# Reading a nanobody interface on a bacterial AMP-binding enzyme

The target, from a bacterial AMP-binding enzyme: GPFDVESALIEHPAVIEAAVIGKPDPERTELVKAFVVLQPQFRADAALAEELKQHVRKRLSAHAYPREVEFVDELPKTPSGKIQRFLLRNQEIAKAQAGVN

The starting nanobody (VHH): QVQLQESGGGLVQPGGSLRLSCAASGLPIAYMNFGWFRQAPGKEREFVAMIRRSGGSTDYADSVKGRFTISRDNGKNTVYLQMDSLKPEDTAVYYCAASYLPNKRFRKQEGYVSWGQGTQVTVSS

Predicted structure:
Amino acid sequence: GPFDVESALIEHPAVIEAAVIGKPDPERTELVKAFVVLQPQFRADAALAEELKQHVRKRLSAHAYPREVEFVDELPKTPSGKIQRFLLRNQEIAKAQAGVN
Amino acid sequence: QVQLQESGGGLVQPGGSLRLSCAASGLPIAYMNFGWFRQAPGKEREFVAMIRRSGGSTDYADSVKGRFTISRDNGKNTVYLQMDSLKPEDTAVYYCAASYLPNKRFRKQEGYVSWGQGTQVTVSS
């Protein structure tokens, strides 16, 4: 599940925190997308995104890795510190409606 | 799904004032960051002002700083742009835009994922 993917991502030394959602997808109905906050010494590039996907794939299974990884400076949170995953979903829905992926 | 509708545009004399409104539906504005952009004929859409969802901090383009004020009313689910000391150069279609995530691209169109249809502001004698 999404919780297992988040836990696997957090094990990677580059990752401070991660949040995983299912986003709408025309081809797959829904795909797994991870939002990742990196430790400051790591670069947010395509190579690291692929490394994180392969890390999760090896730790869990070929079916349980995120298809997309987006690096963010911070995750949206409640005042008490809980990650607001519905905002991540709303952002992805809005991007899909505007034709921006 | 979130929808944004601008209103309050019109014709005004130089030195006059207008207040633009951006009514949001589908999600409380407390969860959203907002920006105002404008586009004059033959020009690219440019940043005007922004307000963050958390803490309400604001930023403004240099050309409007001190004259325009962005604000919000969570109870009415509406964001405002108060425009004072209007100049002919402020003539444009004004667009409201929103995003749901923290981002550092507040001055760029790419930082926003939802857009209104725009409202015309014309400043002339």

The site comprised a helical stretch of the target, from F86 to A98, and a neighbouring strand and loop from V72 to K77, along with Q84. Nanobody residues are numbered sequentially, not by an antibody scheme. All structures and binding outcomes here were predicted in silico, not measured.

At the start, the nanobody's CDR3 spanned the site. Its Y100 and V113 lay against the helical stretch, L101 reached between helix and loop, P102 rested on the loop, and K104 formed a salt bridge with target D73. Y31 in CDR1 covered target F86 and L87, R53 in CDR2 hydrogen-bonded to target Q84 and the K77 backbone, and framework Q1 reached target Q97.

Each design was made from, and compared with, the best one so far, called the baseline.

## P102L

The CDR3 mutation P102L left predicted affinity about the same. Proline had packed against target E74 and P76, whereas leucine only grazed V72, D73 and E74. The nanobody's L101 traded target P76 for V72, and its Q1 gained A94, while hydrogen bonds from Q1 and R53 to the target were lost. The rearrangement brought no net advantage, so the starting design remained the baseline.

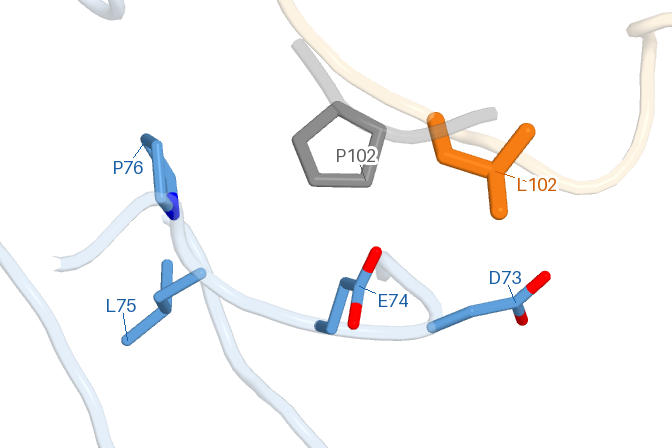
P102L beside target D73, E74, L75 and P76, with the old side chain in gray, the new one in orange and target residues in blue. Dashes in these pictures mark polar contacts in a single prediction; the discussion ignores those that don't recur across predictions.

## S99N

With S99N, also in CDR3, computed binding was essentially unchanged. Serine made only glancing contact with target Q91, and the larger asparagine did the same. Its amide offered extra hydrogen-bonding groups but found no steady partner on the target. Serine was kept.

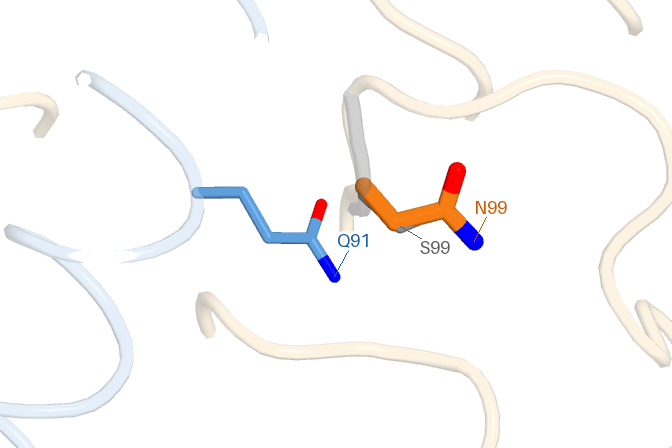
S99N next to target Q91.

## L101I

L101I was predicted to boost binding greatly. Both side chains packed against target P76, L88 and Q91, so the contacts alone did not explain the gain. Isoleucine is the same size as leucine but branches nearer the backbone, which may have steadied CDR3 or fitted this largely nonpolar spot more closely. This design became the baseline.

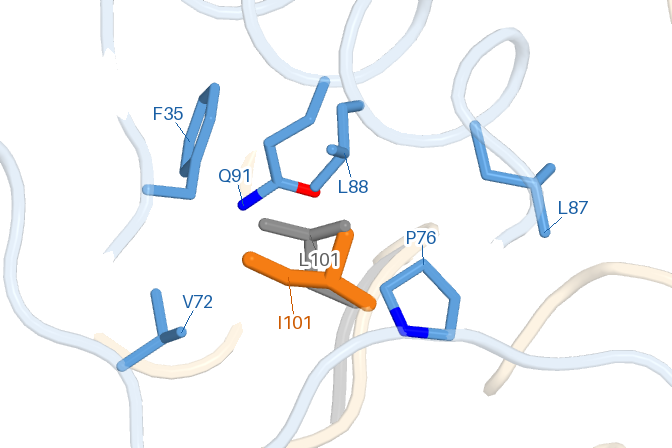
L101I among target F35, V72, P76, L87, L88 and Q91.

## P102L in the L101I background

On the new baseline, P102L decreased predicted affinity. Proline now lay along target E74, L75 and P76. Leucine packed against D73 and E74 instead, and its backbone hydrogen-bonded to that of D73. The nanobody's I101 gained target F35 and its K104 formed a salt bridge with D73, but Q1 lost its hydrogen bond to target Q97. The new interactions apparently did not make up for leaving L75 and P76, and proline stayed.

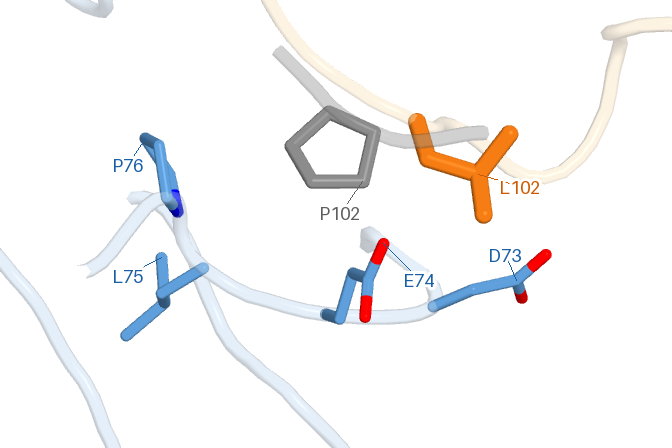
P102L along the target loop of D73, E74, L75 and P76.

## K104I

Computed binding went down sharply with K104I in CDR3. Isoleucine packed against target D73, as lysine had, but placed an uncharged, greasy group beside an acidic residue. The pose also shifted: the nanobody's R52 formed salt bridges with target D73 and E74, while its P102 left L75 and P76. Losing the lysine's charge may have unsettled CDR3, and the mutation was dropped.

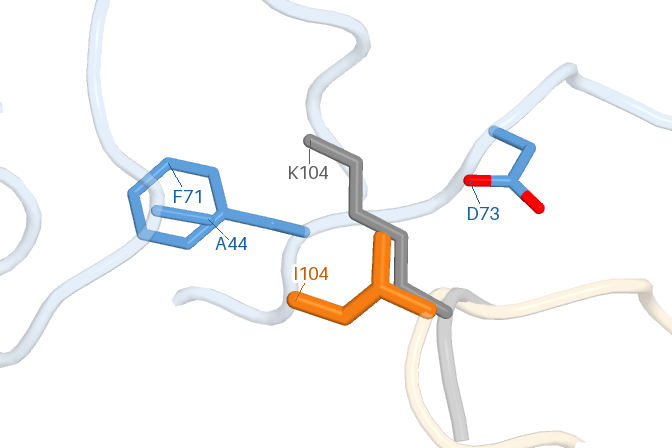
K104I with target A44, F71 and D73, the old binder laid onto the new pose.

## L27R/Y31D/R53L

The combination L27R/Y31D/R53L was predicted to diminish binding severely. In the baseline, CDR1 residues L27 and Y31 had packed against target F86, with Y31 also covering L87, and R53 had hydrogen-bonded to target Q84. The variant had no reliable pose. It brought charges toward a hydrophobic patch and removed a hydrogen-bond donor, either of which could have hurt, but no single mutation could be blamed. None was kept.

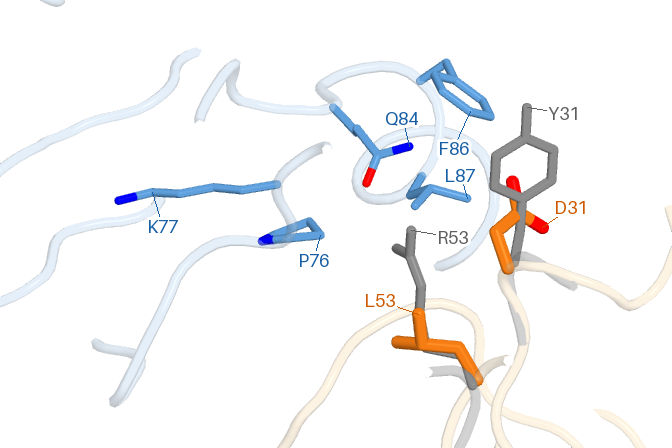
Y31D and R53L near target P76, K77, Q84, F86 and L87.

## N103Y

Predicted affinity decreased steeply with N103Y in CDR3. Asparagine had made no lasting contact with the target, whereas tyrosine hydrogen-bonded to target E70 and packed against V72. Meanwhile, the nanobody's I101 lost target P76 and picked up F35. The bulky ring may have won its own contacts by pulling the neighbouring residues out of place, a reminder to look beyond the mutated position. The baseline was unchanged.

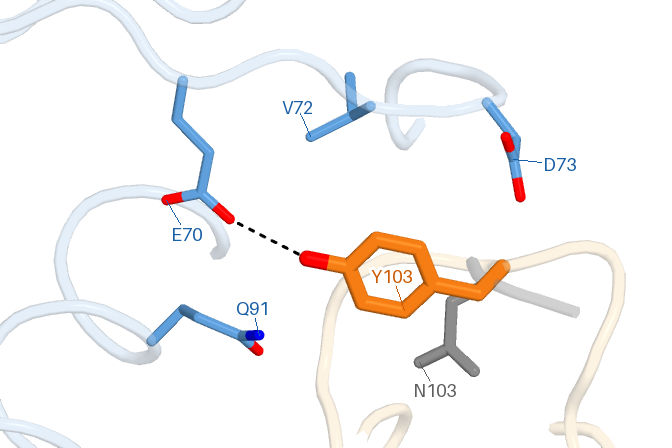
N103Y with target E70, V72, D73 and Q91.

## Y100S

Y100S sent computed binding far down. Tyrosine had packed against target L87, N90 and Q91, with a backbone hydrogen bond to Q91. Serine kept that bond and the L87 contact, and added hydrogen bonds to Q91 and the L87 backbone. However, packing against N90 and Q91 disappeared, and the nanobody's V113 lost target A94. Extra polar bonds seemed a poor substitute for a broad ring against the helix, and serine was rejected.

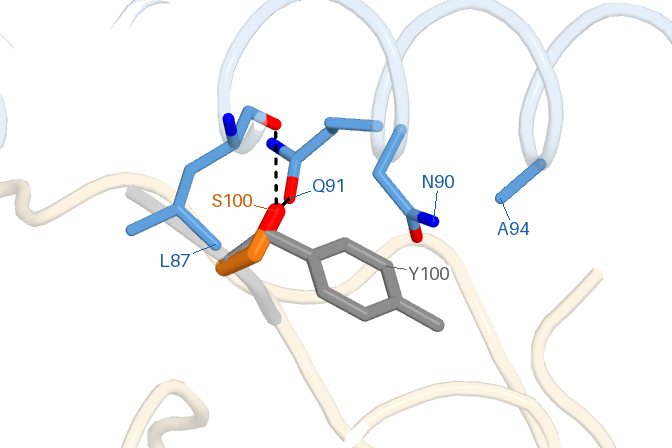
Y100S facing target L87, N90, Q91 and A94.

## P102M

P102M was predicted to diminish binding. Methionine kept proline's contact with target E74 and made a backbone-to-backbone hydrogen bond with D73, but gave up L75 and P76. The nanobody's I101 again moved from target P76 to F35. A flexible hydrophobic chain thus fared much like leucine on this baseline, suggesting that proline's compact ring mattered more than added nonpolar surface. Proline was retained.

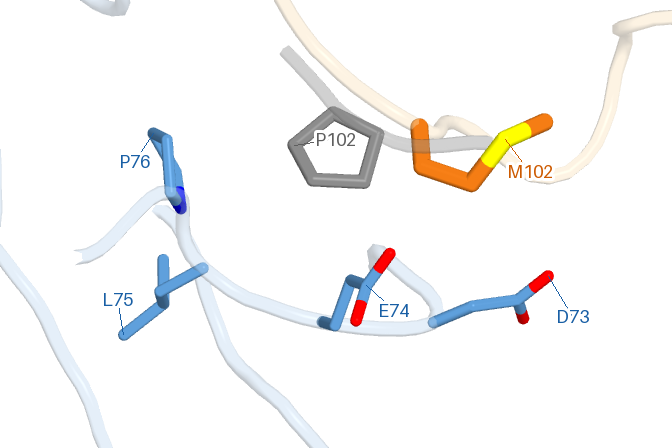
P102M beside target D73, E74, L75 and P76.

## Y100K

A large decrease in predicted affinity followed Y100K. The variant could not be placed on the target with confidence, so no new contacts could be read. Lysine is long, but it lacks the flat face that tyrosine laid against target L87, N90 and Q91, and its charge was probably unwelcome there. It was not carried forward.

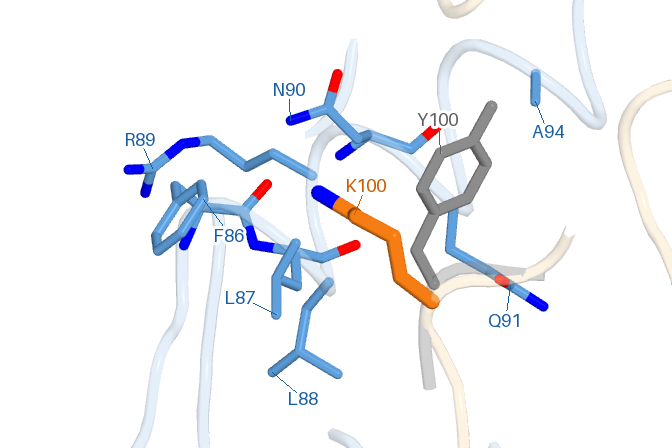
Y100K near target L87, N90, Q91 and A94, the variant laid onto the earlier design's pose.

## Y100F

Computed binding went up with Y100F. Phenylalanine preserved the packing against target L87, N90 and Q91, as well as the backbone hydrogen bond to Q91. Only the tyrosine hydroxyl was removed, and it had made no hydrogen bond to the target. The contacts did not reveal the source of the gain, though shedding an unpaired polar group may have made the ring easier to bury. Y100F joined L101I in the baseline.

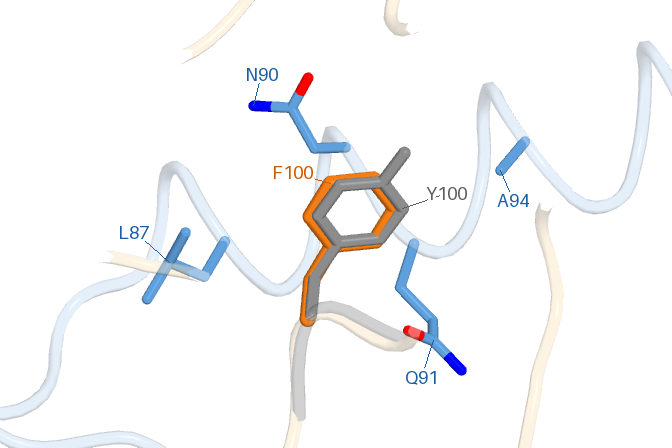
Y100F against target L87, N90, Q91 and A94.

## I101P

I101P was predicted to diminish binding heavily. Isoleucine had packed against target P76 and Q91 in this baseline, but the proline variant yielded no trustworthy pose. Proline has less reach, lacks a backbone NH and restricts the chain's angles, so it may have both emptied the space and bent CDR3. Isoleucine stayed.

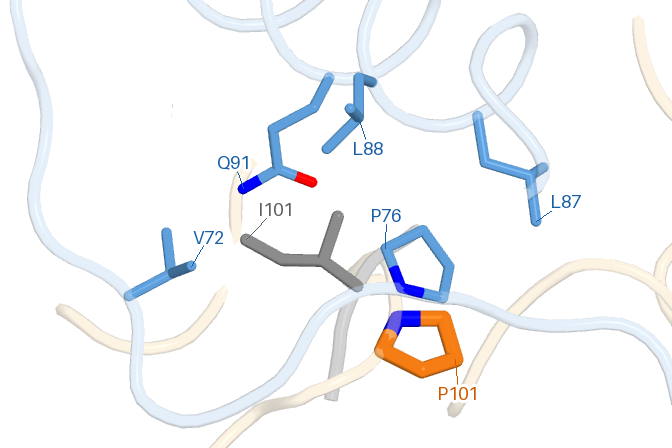
I101P near target V72, P76, L87, L88 and Q91, the variant laid onto the earlier design's pose.

## P102L in the Y100F/L101I background

Here P102L produced a large drop in computed binding. Of proline's partners, target E74, L75 and P76, leucine kept only E74, and the nanobody's K104 lost its backbone hydrogen bond to target D73. The same mutation had been neutral in the starting design. Proline's shape may have become more important once the residues before it had changed, and it was kept.

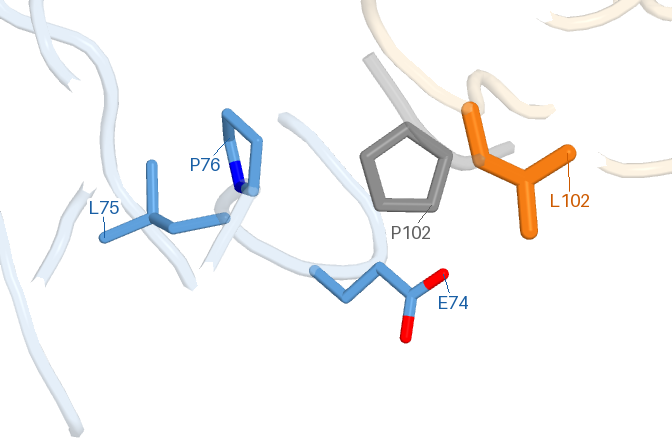
P102L with target E74, L75 and P76.

## Y31N/N103S/Q109P

Predicted affinity increased with Y31N/N103S/Q109P. In CDR1, N31 kept tyrosine's contact with target L87 but gave up F86, while the nanobody's L27 gained target N90. In CDR3, S103 only brushed target D73, as asparagine had, and position 109 had no steady target contact before or after. The benefit may have come indirectly through loop shape, but it could not be assigned to any one mutation. All three entered the baseline.

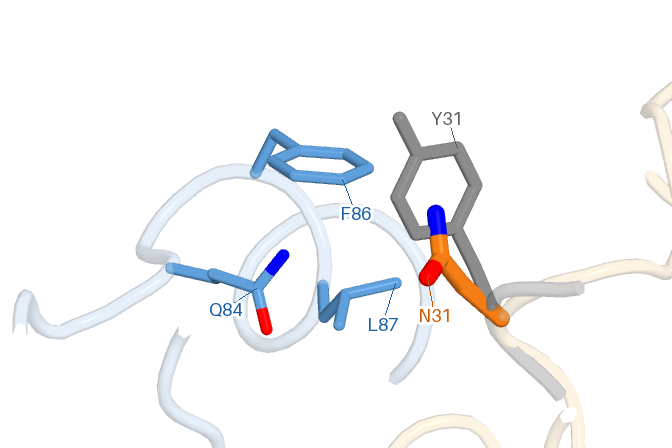
Y31N beside target Q84, F86 and L87.

## K104I in the Y31N/Y100F/L101I/N103S/Q109P background

K104I was again predicted to diminish binding substantially. Isoleucine kept both the packing and the backbone hydrogen bond that lysine had made with target D73, although the nanobody's P102 lost target L75. So small a change in contacts hardly explained the size of the drop. Attraction between lysine and the acidic D73 and E74, which can act without a steady salt bridge, was a plausible missing factor. Lysine remained.

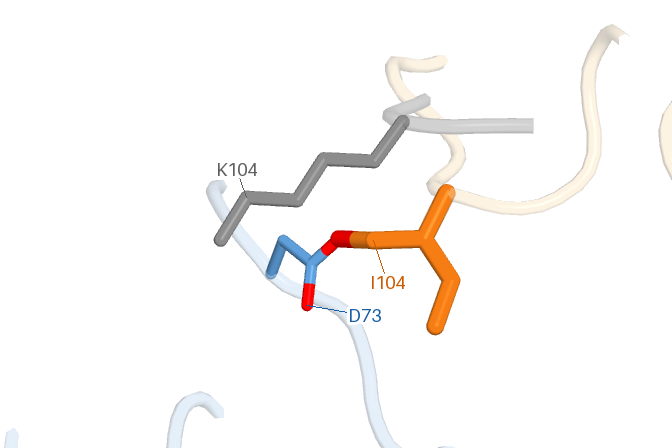
K104I next to target D73.

## R53W

With R53W in CDR2, computed binding fell a long way. Arginine had hydrogen-bonded to target Q84, whereas tryptophan made only faint contact with K77 and Q84. The rigid indole apparently could not replace a long, flexible hydrogen-bond donor at this polar edge of the site. New packing between the nanobody's Q1 and target Q97 did not compensate, and arginine was kept.

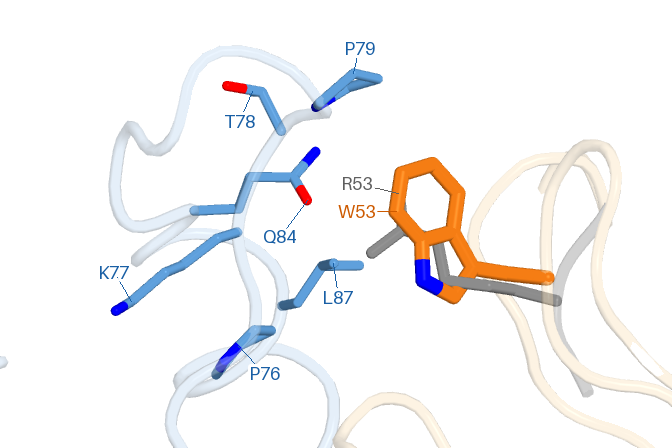
R53W near target P76, K77, T78, P79, Q84 and L87.

## N31Y/R53W/K104I

Together, N31Y/R53W/K104I greatly decreased predicted affinity. The baseline had N31 against target L87, R53 bonded to target Q84 and K104 against target D73, but no dependable pose emerged for the variant. R53W and K104I had each been very costly alone, so the result said little about restoring tyrosine at position 31. The baseline stood.

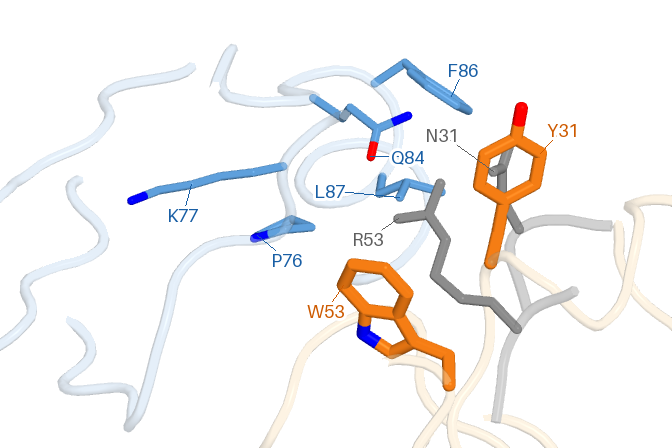
N31Y and R53W with target P76, K77, Q84, F86 and L87.

## F100P

F100P was predicted to diminish binding drastically. Phenylalanine had supplied both packing against target L87, N90 and Q91 and a backbone hydrogen bond to Q91. With proline, the pose was too uncertain to interpret. Removing the aromatic ring while constraining the backbone probably disrupted both roles, and the mutation was discarded.

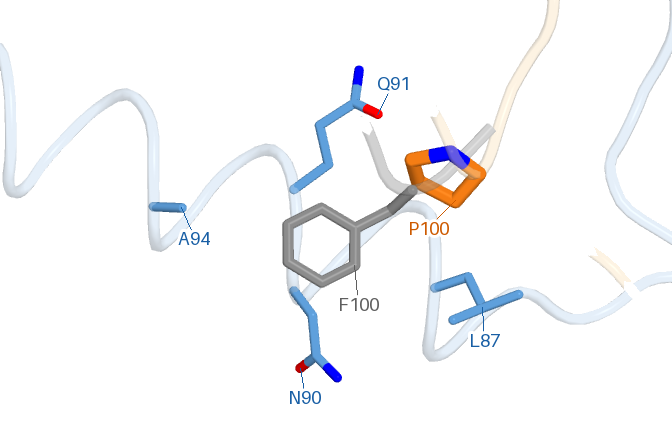
F100P facing target L87, N90, Q91 and A94.

## F34M/P102L/K104I

Computed binding went down steeply for F34M/P102L/K104I. Position 34 in CDR1 had no lasting target contact with either side chain. L102 left target L75 and P76 for D73, keeping E74, while I104 spread over target F71, V72 and D73 without the earlier backbone hydrogen bond. The nanobody's I101 again swapped target P76 for F35. This echoed earlier results at positions 102 and 104, leaving the effect of F34M unknown. None of the three was adopted.

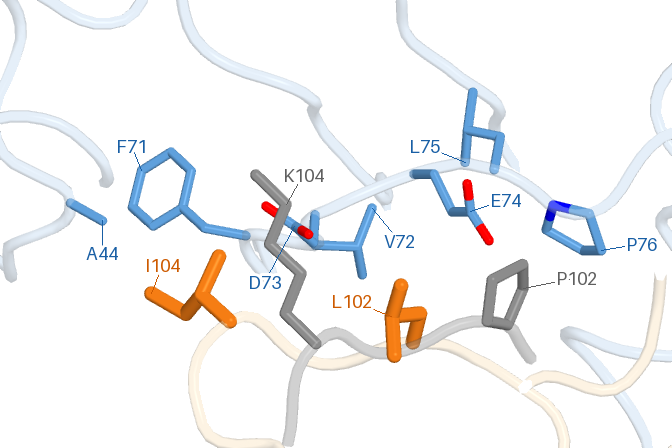
P102L and K104I with target A44, F71, V72, D73, E74, L75 and P76.

## The resulting nanobody

The best design carried Y31N/Y100F/L101I/N103S/Q109P. Its predicted affinity was far higher than that of the start, and its interface was modelled with confidence.

Its sequence: QVQLQESGGGLVQPGGSLRLSCAASGLPIANMNFGWFRQAPGKEREFVAMIRRSGGSTDYADSVKGRFTISRDNGKNTVYLQMDSLKPEDTAVYYCAASFIPSKRFRKPEGYVSWGQGTQVTVSS

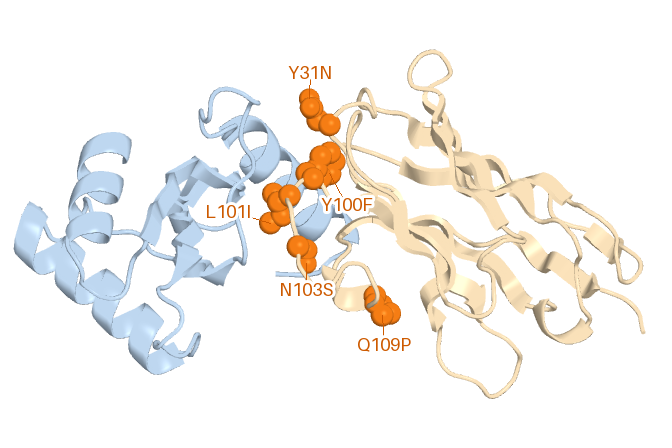
The whole final complex, with the target in pale blue, the binder in pale orange and side chains that differ from the start as orange spheres.

## What this target wants from a binder

The predictions favored an interface built on a short run of CDR3. Position 100 wanted an aromatic ring against target L87, N90 and Q91, with phenylalanine ahead of tyrosine and a backbone hydrogen bond to Q91. Position 101 wanted a branched hydrophobic side chain among target P76, L88 and Q91, with isoleucine well ahead of leucine. Proline was the preferred residue at 102, lying along target E74, L75 and P76.

On either side of this core, the predictions favored long, basic side chains: K104 beside target D73, and R53 reaching target Q84. The nanobody's Q1, L27, N31, S99 and V113 added contacts along the helical stretch, though these were less well tested. N31, S103 and P109 were supported only as a group.

The changes to avoid were serine, lysine or proline at 100, proline at 101, leucine or methionine at 102 alongside I101, tyrosine at 103, isoleucine at 104 and tryptophan at 53. Several designs gained hydrogen bonds or salt bridges yet lost predicted affinity, often as CDR3 slipped off target P76. The predictions favored keeping that packing intact and refining it with small changes in side-chain shape.